Side chains at the interface between a nanobody and a (2Fe-2S)-binding protein

The target is a (2Fe-2S)-binding protein from Pseudomonadota: MTKRTIVLMALAEVPVDRGRQCKVEGLDLALFRIGDAAYAIADSCPHQGASLANGKLQGALVSCPAHGLKFDVRTGCSSVSAELRTGNYPVRVIDGQIVLDIEEPQPQGVKEC

The starting binder is a nanobody (VHH): EVQLVESGGGVVQPGGSLRLSCAASGFTIGDYAMYWYRQAAGIERELIASISSDGRLLYVDSVKGRFTISRDNSENTMYLQMNSLRAEDTGLYYCAKQYSKYDPRTGIWTADIAVWGQGTLVTVSS

The site consists mostly of strands. Target residues K3 to M9 meet the binder's framework and its CDR1 and CDR3 loops, target R20 to E25 run alongside CDR3, and target I94, D95 and Q97 face CDR2. Numbering is sequential along each chain and follows no antibody scheme.

All structures here are computed models, and the binding outcomes are predictions drawn from them, not measurements. Each candidate makes swaps in the parent sequence, meaning the best design so far.

Q: Is predicted binding worse or better with R to E at position 56 in CDR2, plus W to S at position 109 and A to W at position 111 in CDR3?

A: Far worse, so the start remains the parent sequence. There, binder W109 rests against target M9 and C22, binder A111 pairs its backbone with target K23, and binder R56 only grazes the target. The candidate cannot be placed reliably. Losing one large ring and crowding in another may both hurt, but the effects cannot be separated.

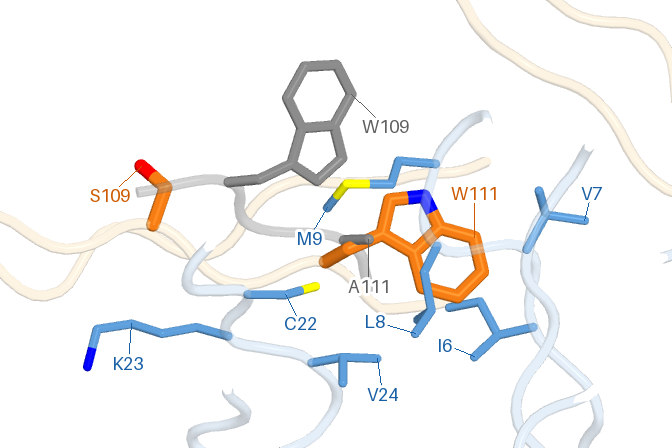
A to W at position 111 and W to S at position 109 are laid onto the earlier pose near target M9, C22 and K23, with old side chains gray, new ones orange and target residues blue. Throughout, dashed lines are the polar contacts of just the one model drawn; the text counts only contacts that most of the models share.

Q: Can you tell me whether D to R at position 112, in CDR3, is predicted to make the nanobody bind less or more avidly?

A: More avidly in the model, and the swap is kept. Binder D112 hydrogen-bonds to the backbone of target E25 but brings two negative charges together. Arginine lies against that glutamate instead, and binder A111 gains a backbone hydrogen bond to it. Relief of charge repulsion is a likely reason for the gain.

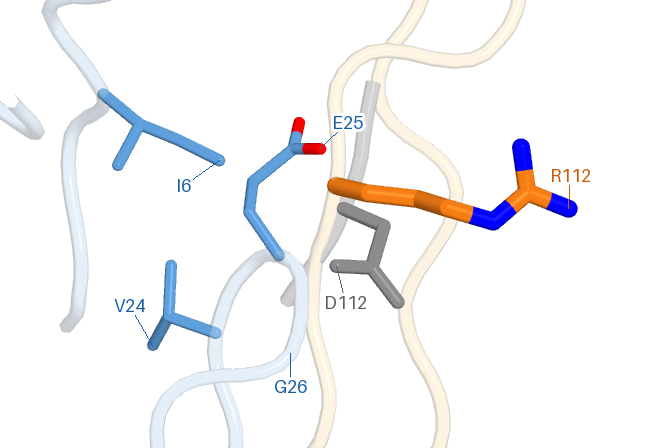
D to R at position 112 is shown with target V24 and E25.

Q: Would you expect Y to F at position 35, in CDR1, to loosen the binder's hold?

A: No, the predicted hold is about the same, and the parent sequence keeps Y35. Phenylalanine lacks the hydroxyl for a hydrogen bond to the backbone of target V7, but still sits against that residue. The ring appears to matter more than the bond.

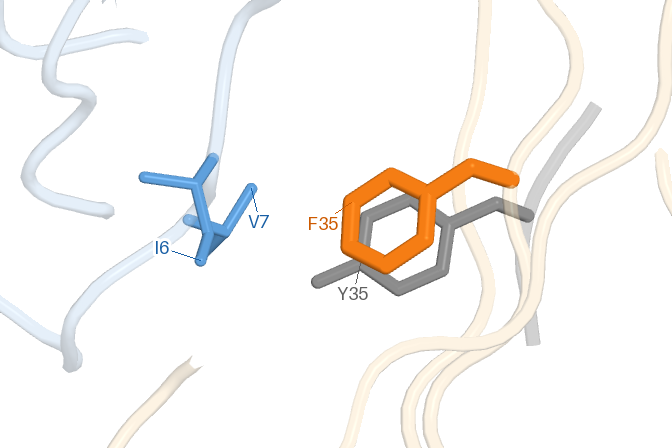
Y to F at position 35 is shown with target I6 and V7.

Q: True or false: in the model, L to N at position 58, in CDR2, favors binding.

A: False; predicted binding suffers greatly, and leucine stays. Binder L58 nestles against target I94 and Q97, whereas the candidate finds no dependable placement. A polar amide is probably a poor substitute for hydrocarbon beside the target's isoleucine.

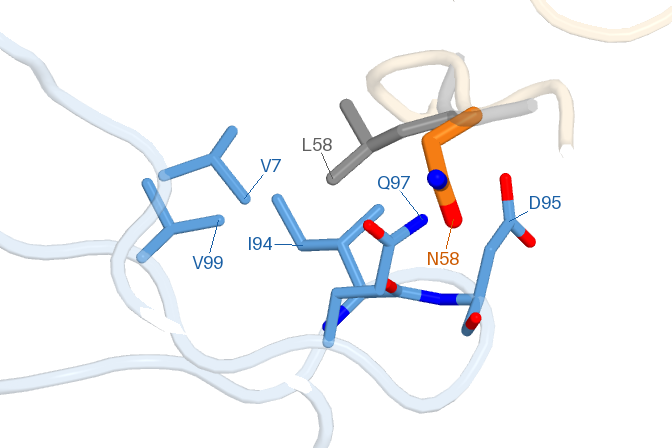
L to N at position 58 is laid onto the earlier pose near target I94 and Q97.

Q: Is computed binding worse or better with L to I at position 58, Y to W at position 59 and R to Q at position 112?

A: Much worse, and none is kept. These swaps reshape the side chain against target I94, enlarge the one near target D95 and remove the positive charge beside target E25. With no trustworthy model of the complex, the blame cannot be assigned.

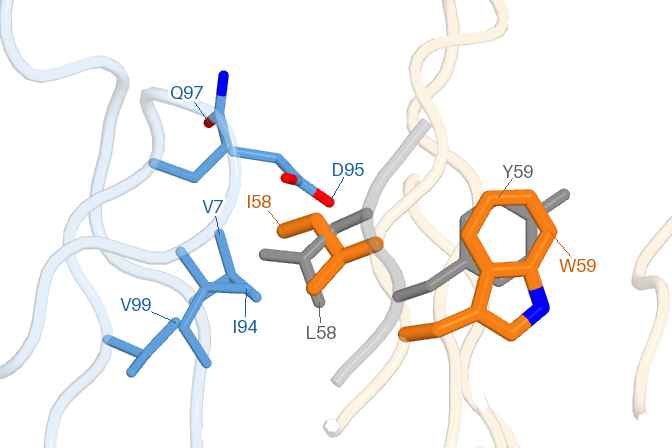
L to I at position 58 and Y to W at position 59 are shown with target I94, D95 and Q97.

Q: Does Y to R at position 59, in CDR2, give less or more avid binding in the model?

A: Neither; the prediction is about level, so Y59 remains. Both residues hydrogen-bond to target D95 through their own backbone, which may explain why such different side chains serve equally well.

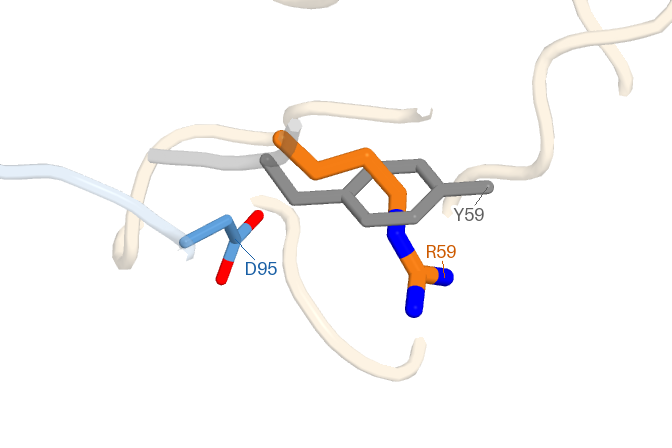
Y to R at position 59 is shown with target D95.

Q: Would you expect I to R at position 113, in CDR3, to loosen the hold?

A: Yes, the predicted hold loosens sharply, and the swap is dropped. Binder I113 leans on target I6 while its backbone bonds to target E25. Arginine leaves the binding geometry uncertain. Even with a glutamate nearby, this position seems to need nonpolar contact more than a positive charge.

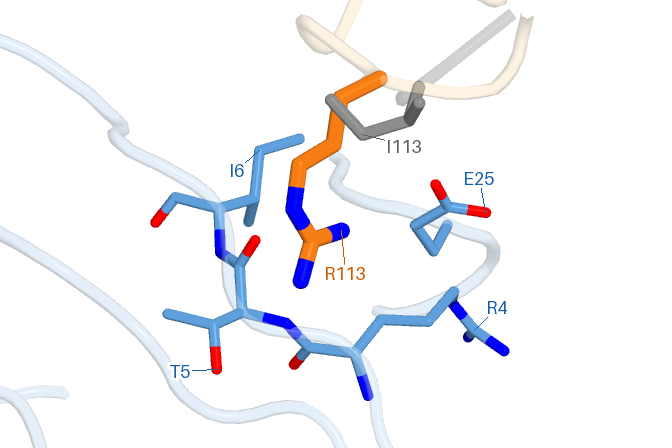
I to R at position 113 is laid onto the earlier pose near target R4, I6 and E25.

Q: True or false: L to Q at position 58 is predicted to favor binding.

A: False; it ranks far below the parent sequence, which stands. Leucine's contacts with target I94 and Q97 give way to an unresolved interface. Glutamine is longer than asparagine and also fares badly, suggesting that extra reach does not make an amide suit this patch.

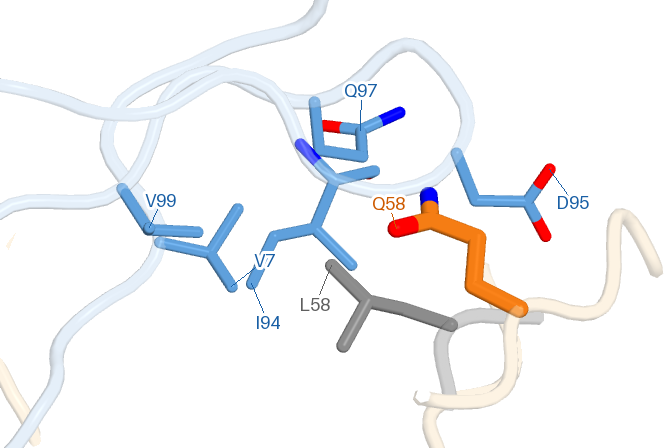
L to Q at position 58 is shown with target V7, I94 and Q97.

Q: Is predicted binding worse or better with S to F at position 50, L to Y at position 58 and A to E at position 111?

A: Far worse, and all are discarded. In CDR2, S50 just brushes target V7 and L58 meets target I94, while binder A111 pairs with the backbone of target K23 and E25. Every swap adds bulk, so crowding is plausible, though the model is too uncertain to show it.

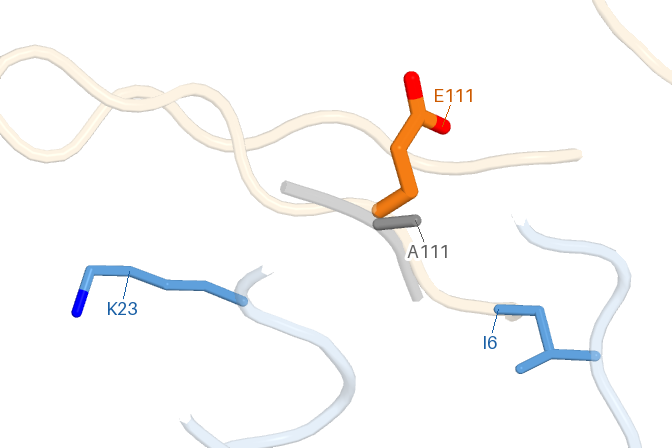
A to E at position 111 is laid onto the earlier pose near target I6 and K23.

Q: With Y to F at position 35, T to P at position 110 and A to S at position 111, is the nanobody predicted to bind less or more avidly?

A: Much less avidly by prediction, so the parent sequence stands. No reliable complex emerges. The swap at position 35 is neutral alone, which casts suspicion on the CDR3 pair. Binder T110 only skims target K23, but proline could distort the neighboring backbone pairing, and serine adds a hydroxyl where alanine has just a methyl.

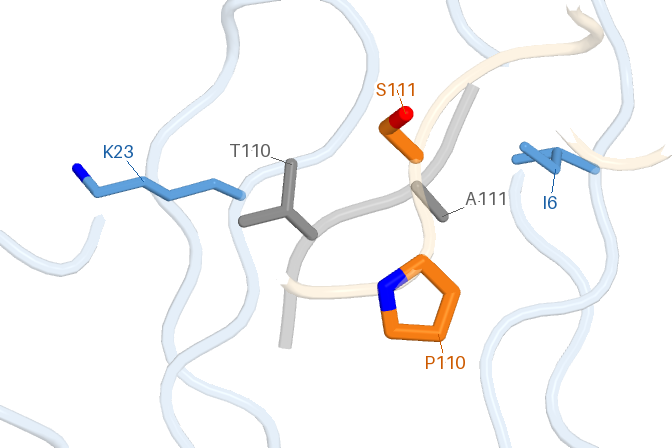
A to S at position 111 and T to P at position 110 are laid onto the earlier pose near target I6 and K23.

Q: Would you expect W to F at position 109 to loosen the hold?

A: No, the predicted hold tightens greatly, and this becomes the parent sequence. Phenylalanine keeps tryptophan's contacts with target M9 and C22 and its backbone bonds to target Q21 and K23, and adds close contact with target L8. Binder Y102 also settles against target R20. The smaller ring probably fits this largely nonpolar spot more snugly.

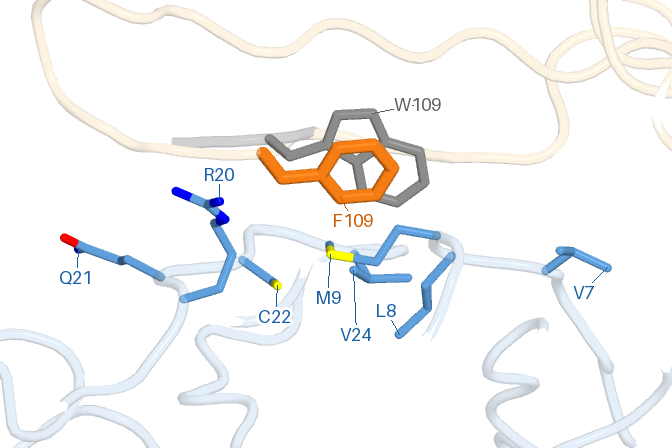
W to F at position 109 is shown with target L8, M9 and C22.

Q: True or false: F to I at position 109 favors modeled binding.

A: False; the prediction is far worse, and F109 stays. Isoleucine retains the backbone bonds and touches target M9 and R20, but loses target L8 and C22. Binder T110 gains contact with target K23, while binder Y102 and L58 let go of target R20 and V7, respectively. Being nonpolar seems insufficient without the flat ring's shape.

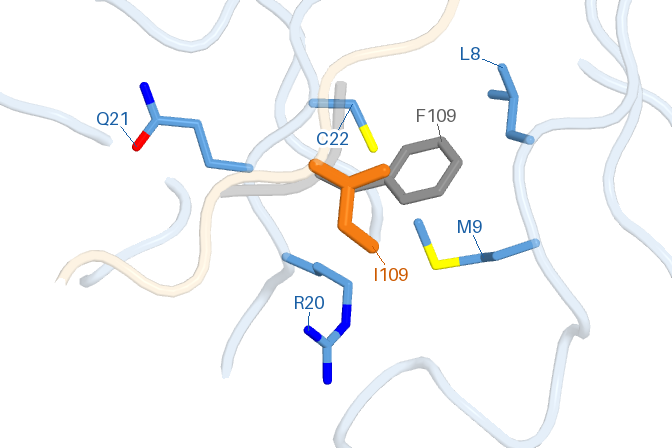
F to I at position 109 is shown with target L8, M9, R20 and C22.

Q: Is predicted binding worse or better with Q to V at position 98, Y to F at position 102 and A to D at position 114, all in CDR3?

A: Better, and all three are carried forward. Valine gives up glutamine's contact with target I6 and its hydrogen bond to the backbone of target V7. Binder F102 stays against target R20 without tyrosine's hydrogen bond, and binder R112 no longer rests on target E25. Position 114 has no lasting contact before or after. These contacts do not explain the gain, and no single swap can take the credit.

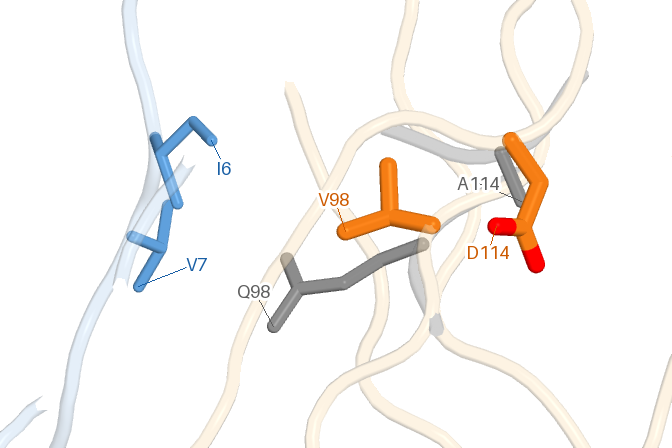
Q to V at position 98 and A to D at position 114 are shown with target I6 and V7.

Q: Can you tell me whether F to H at position 109 makes modeled binding less or more avid?

A: Far less avid in the model, and it is not kept. The nanobody adopts a different pose, in which histidine meets target R85 and the backbone of target G109 instead of target L8, M9 and C22. A polar ring apparently cannot anchor the loop as phenylalanine does.

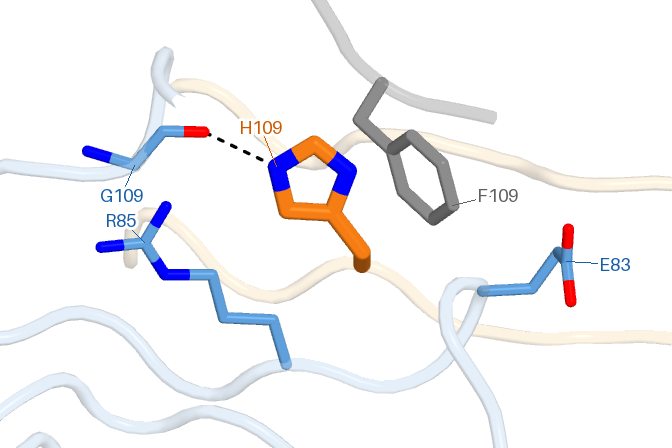
F to H at position 109 is shown near target E83, R85 and G109, with the old binder laid onto the new pose.

Q: Would you expect A to N at position 111 to loosen the hold?

A: Yes, the computed hold is much weaker, so alanine stays. Binder A111 pairs with the backbone of target K23 and E25, and the candidate has no convincing placement. Backbones this close may leave little room for a larger, polar side chain.

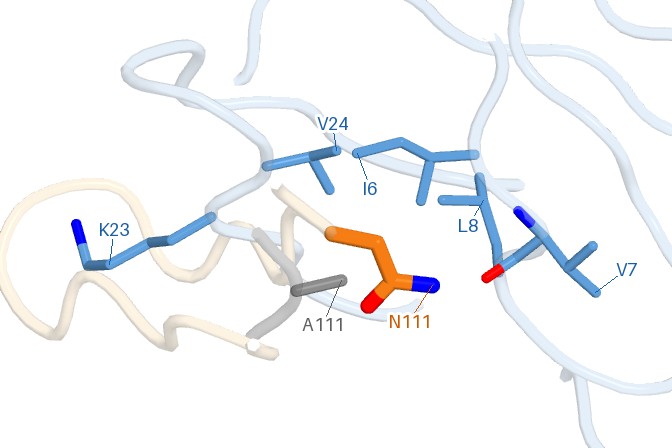
A to N at position 111 is laid onto the earlier pose near target I6, L8, K23 and V24.

Q: True or false: L to H at position 57, F to I at position 109 and A to Q at position 111 together favor predicted binding.

A: False; they rank far worse and are dropped. Binder L57, in CDR2, bonds to target Q97 through its backbone, but the candidate's contacts cannot be read with confidence. Isoleucine at position 109 is costly alone, and glutamine may crowd position 111, so the histidine's effect is unknown.

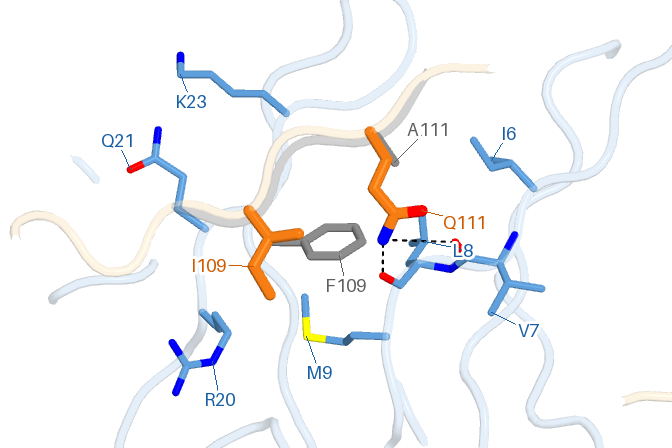
F to I at position 109 and A to Q at position 111 are shown with target L8, M9 and K23.

Q: Is computed binding worse or better with Y to L at position 59, S to W at position 100 and G to Y at position 107?

A: Far worse, leaving the parent sequence unchanged. In CDR3, S100 lightly touches target L8, and G107 skirts target R20 and Q21. Since position 59 bonds to target D95 through its backbone and tolerates arginine, the two bulky additions are likelier culprits, though no settled structure confirms this.

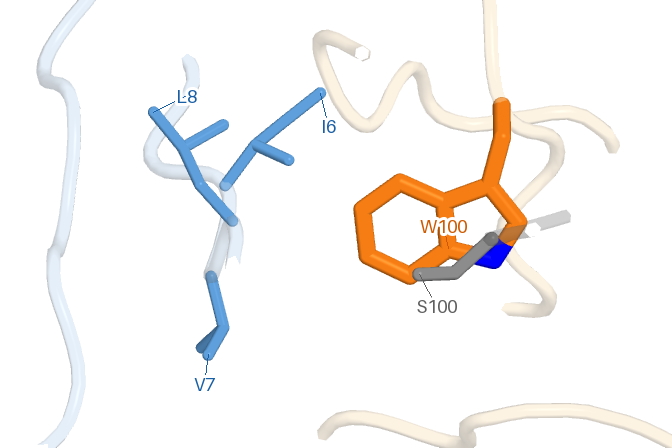
S to W at position 100 is laid onto the earlier pose near target I6, V7 and L8.

Q: Is the candidate with A to Y at position 111 predicted to bind less or more avidly?

A: Much less avidly by prediction, and alanine remains. Its backbone pairing with target K23 and E25 gives way to an uncertain arrangement. Tyrosine and asparagine differ chemically but are both larger than alanine, which points to limited space.

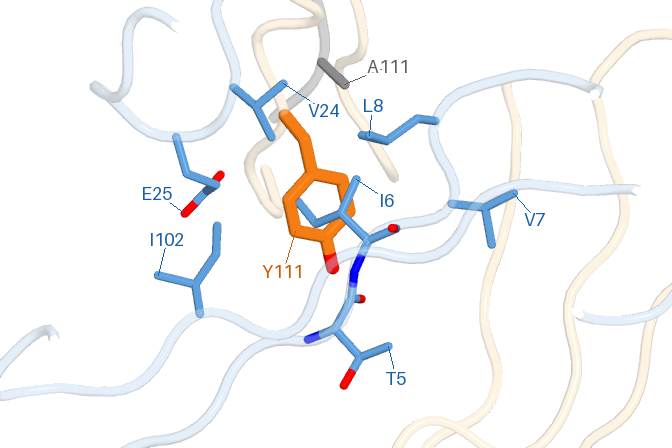
A to Y at position 111 is laid onto the earlier pose near target I6, L8 and V24.

Q: Would you expect F to A at position 109 to loosen the hold?

A: Yes, the predicted loss is large, and phenylalanine stays. Alanine preserves the backbone bonds and contact with target C22 but no longer reaches target L8 or M9. Binder R45 picks up target T2, while binder R56 loses a salt bridge to target E13 and binder L58 parts from target V7. Backbone pairing apparently cannot make up for the missing ring.

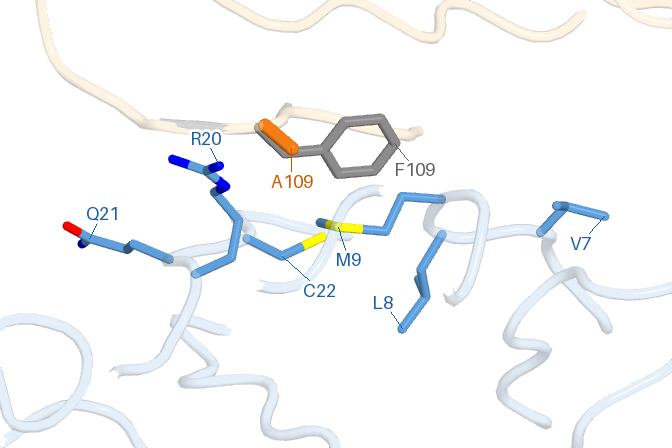
F to A at position 109 is shown with target L8, M9 and C22.

The best design overall carries V98, F102, F109, R112 and D114. It is predicted to bind far better than the start, and its interface is modeled with confidence.

Its sequence is: EVQLVESGGGVVQPGGSLRLSCAASGFTIGDYAMYWYRQAAGIERELIASISSDGRLLYVDSVKGRFTISRDNSENTMYLQMNSLRAEDTGLYYCAKVYSKFDPRTGIFTARIDVWGQGTLVTVSS

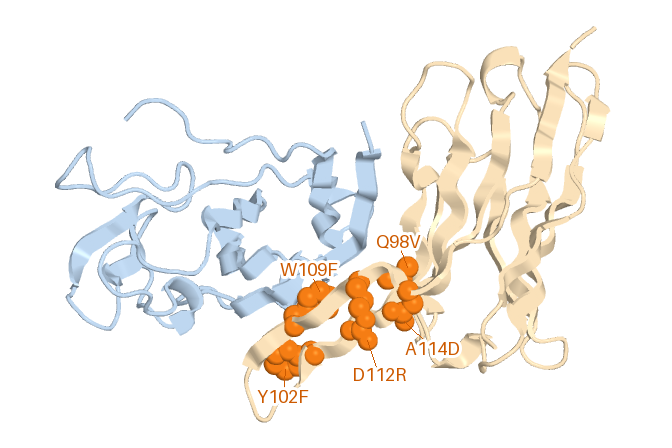
The whole final complex is shown with the target pale blue, the binder pale orange and the side chains that differ from the start as orange spheres.

What does this target want from a binder? The predictions favor a CDR3 that pairs its backbone with target Q21, K23 and E25. Along it, they favor phenylalanine at position 109 against target L8, M9 and C22, a small alanine at position 111, and nonpolar isoleucine at position 113 against target I6. Arginine is preferred to aspartate at position 112, near target E25, while binder V98, F102 and D114 are supported only as a group.

Outside CDR3, the predictions favor leucine at position 58 against target V7, I94 and Q97. Position 35 accepts tyrosine or phenylalanine, and position 59 tyrosine or arginine. Binder Y37, E44 and L47 meet the target's first strand, and binder R56 and K64 form salt bridges with target E13 and D95, though none is varied alone. The models argue against polar amides at position 58, bulk at position 111, arginine at position 113, and a small, branched or polar side chain at position 109.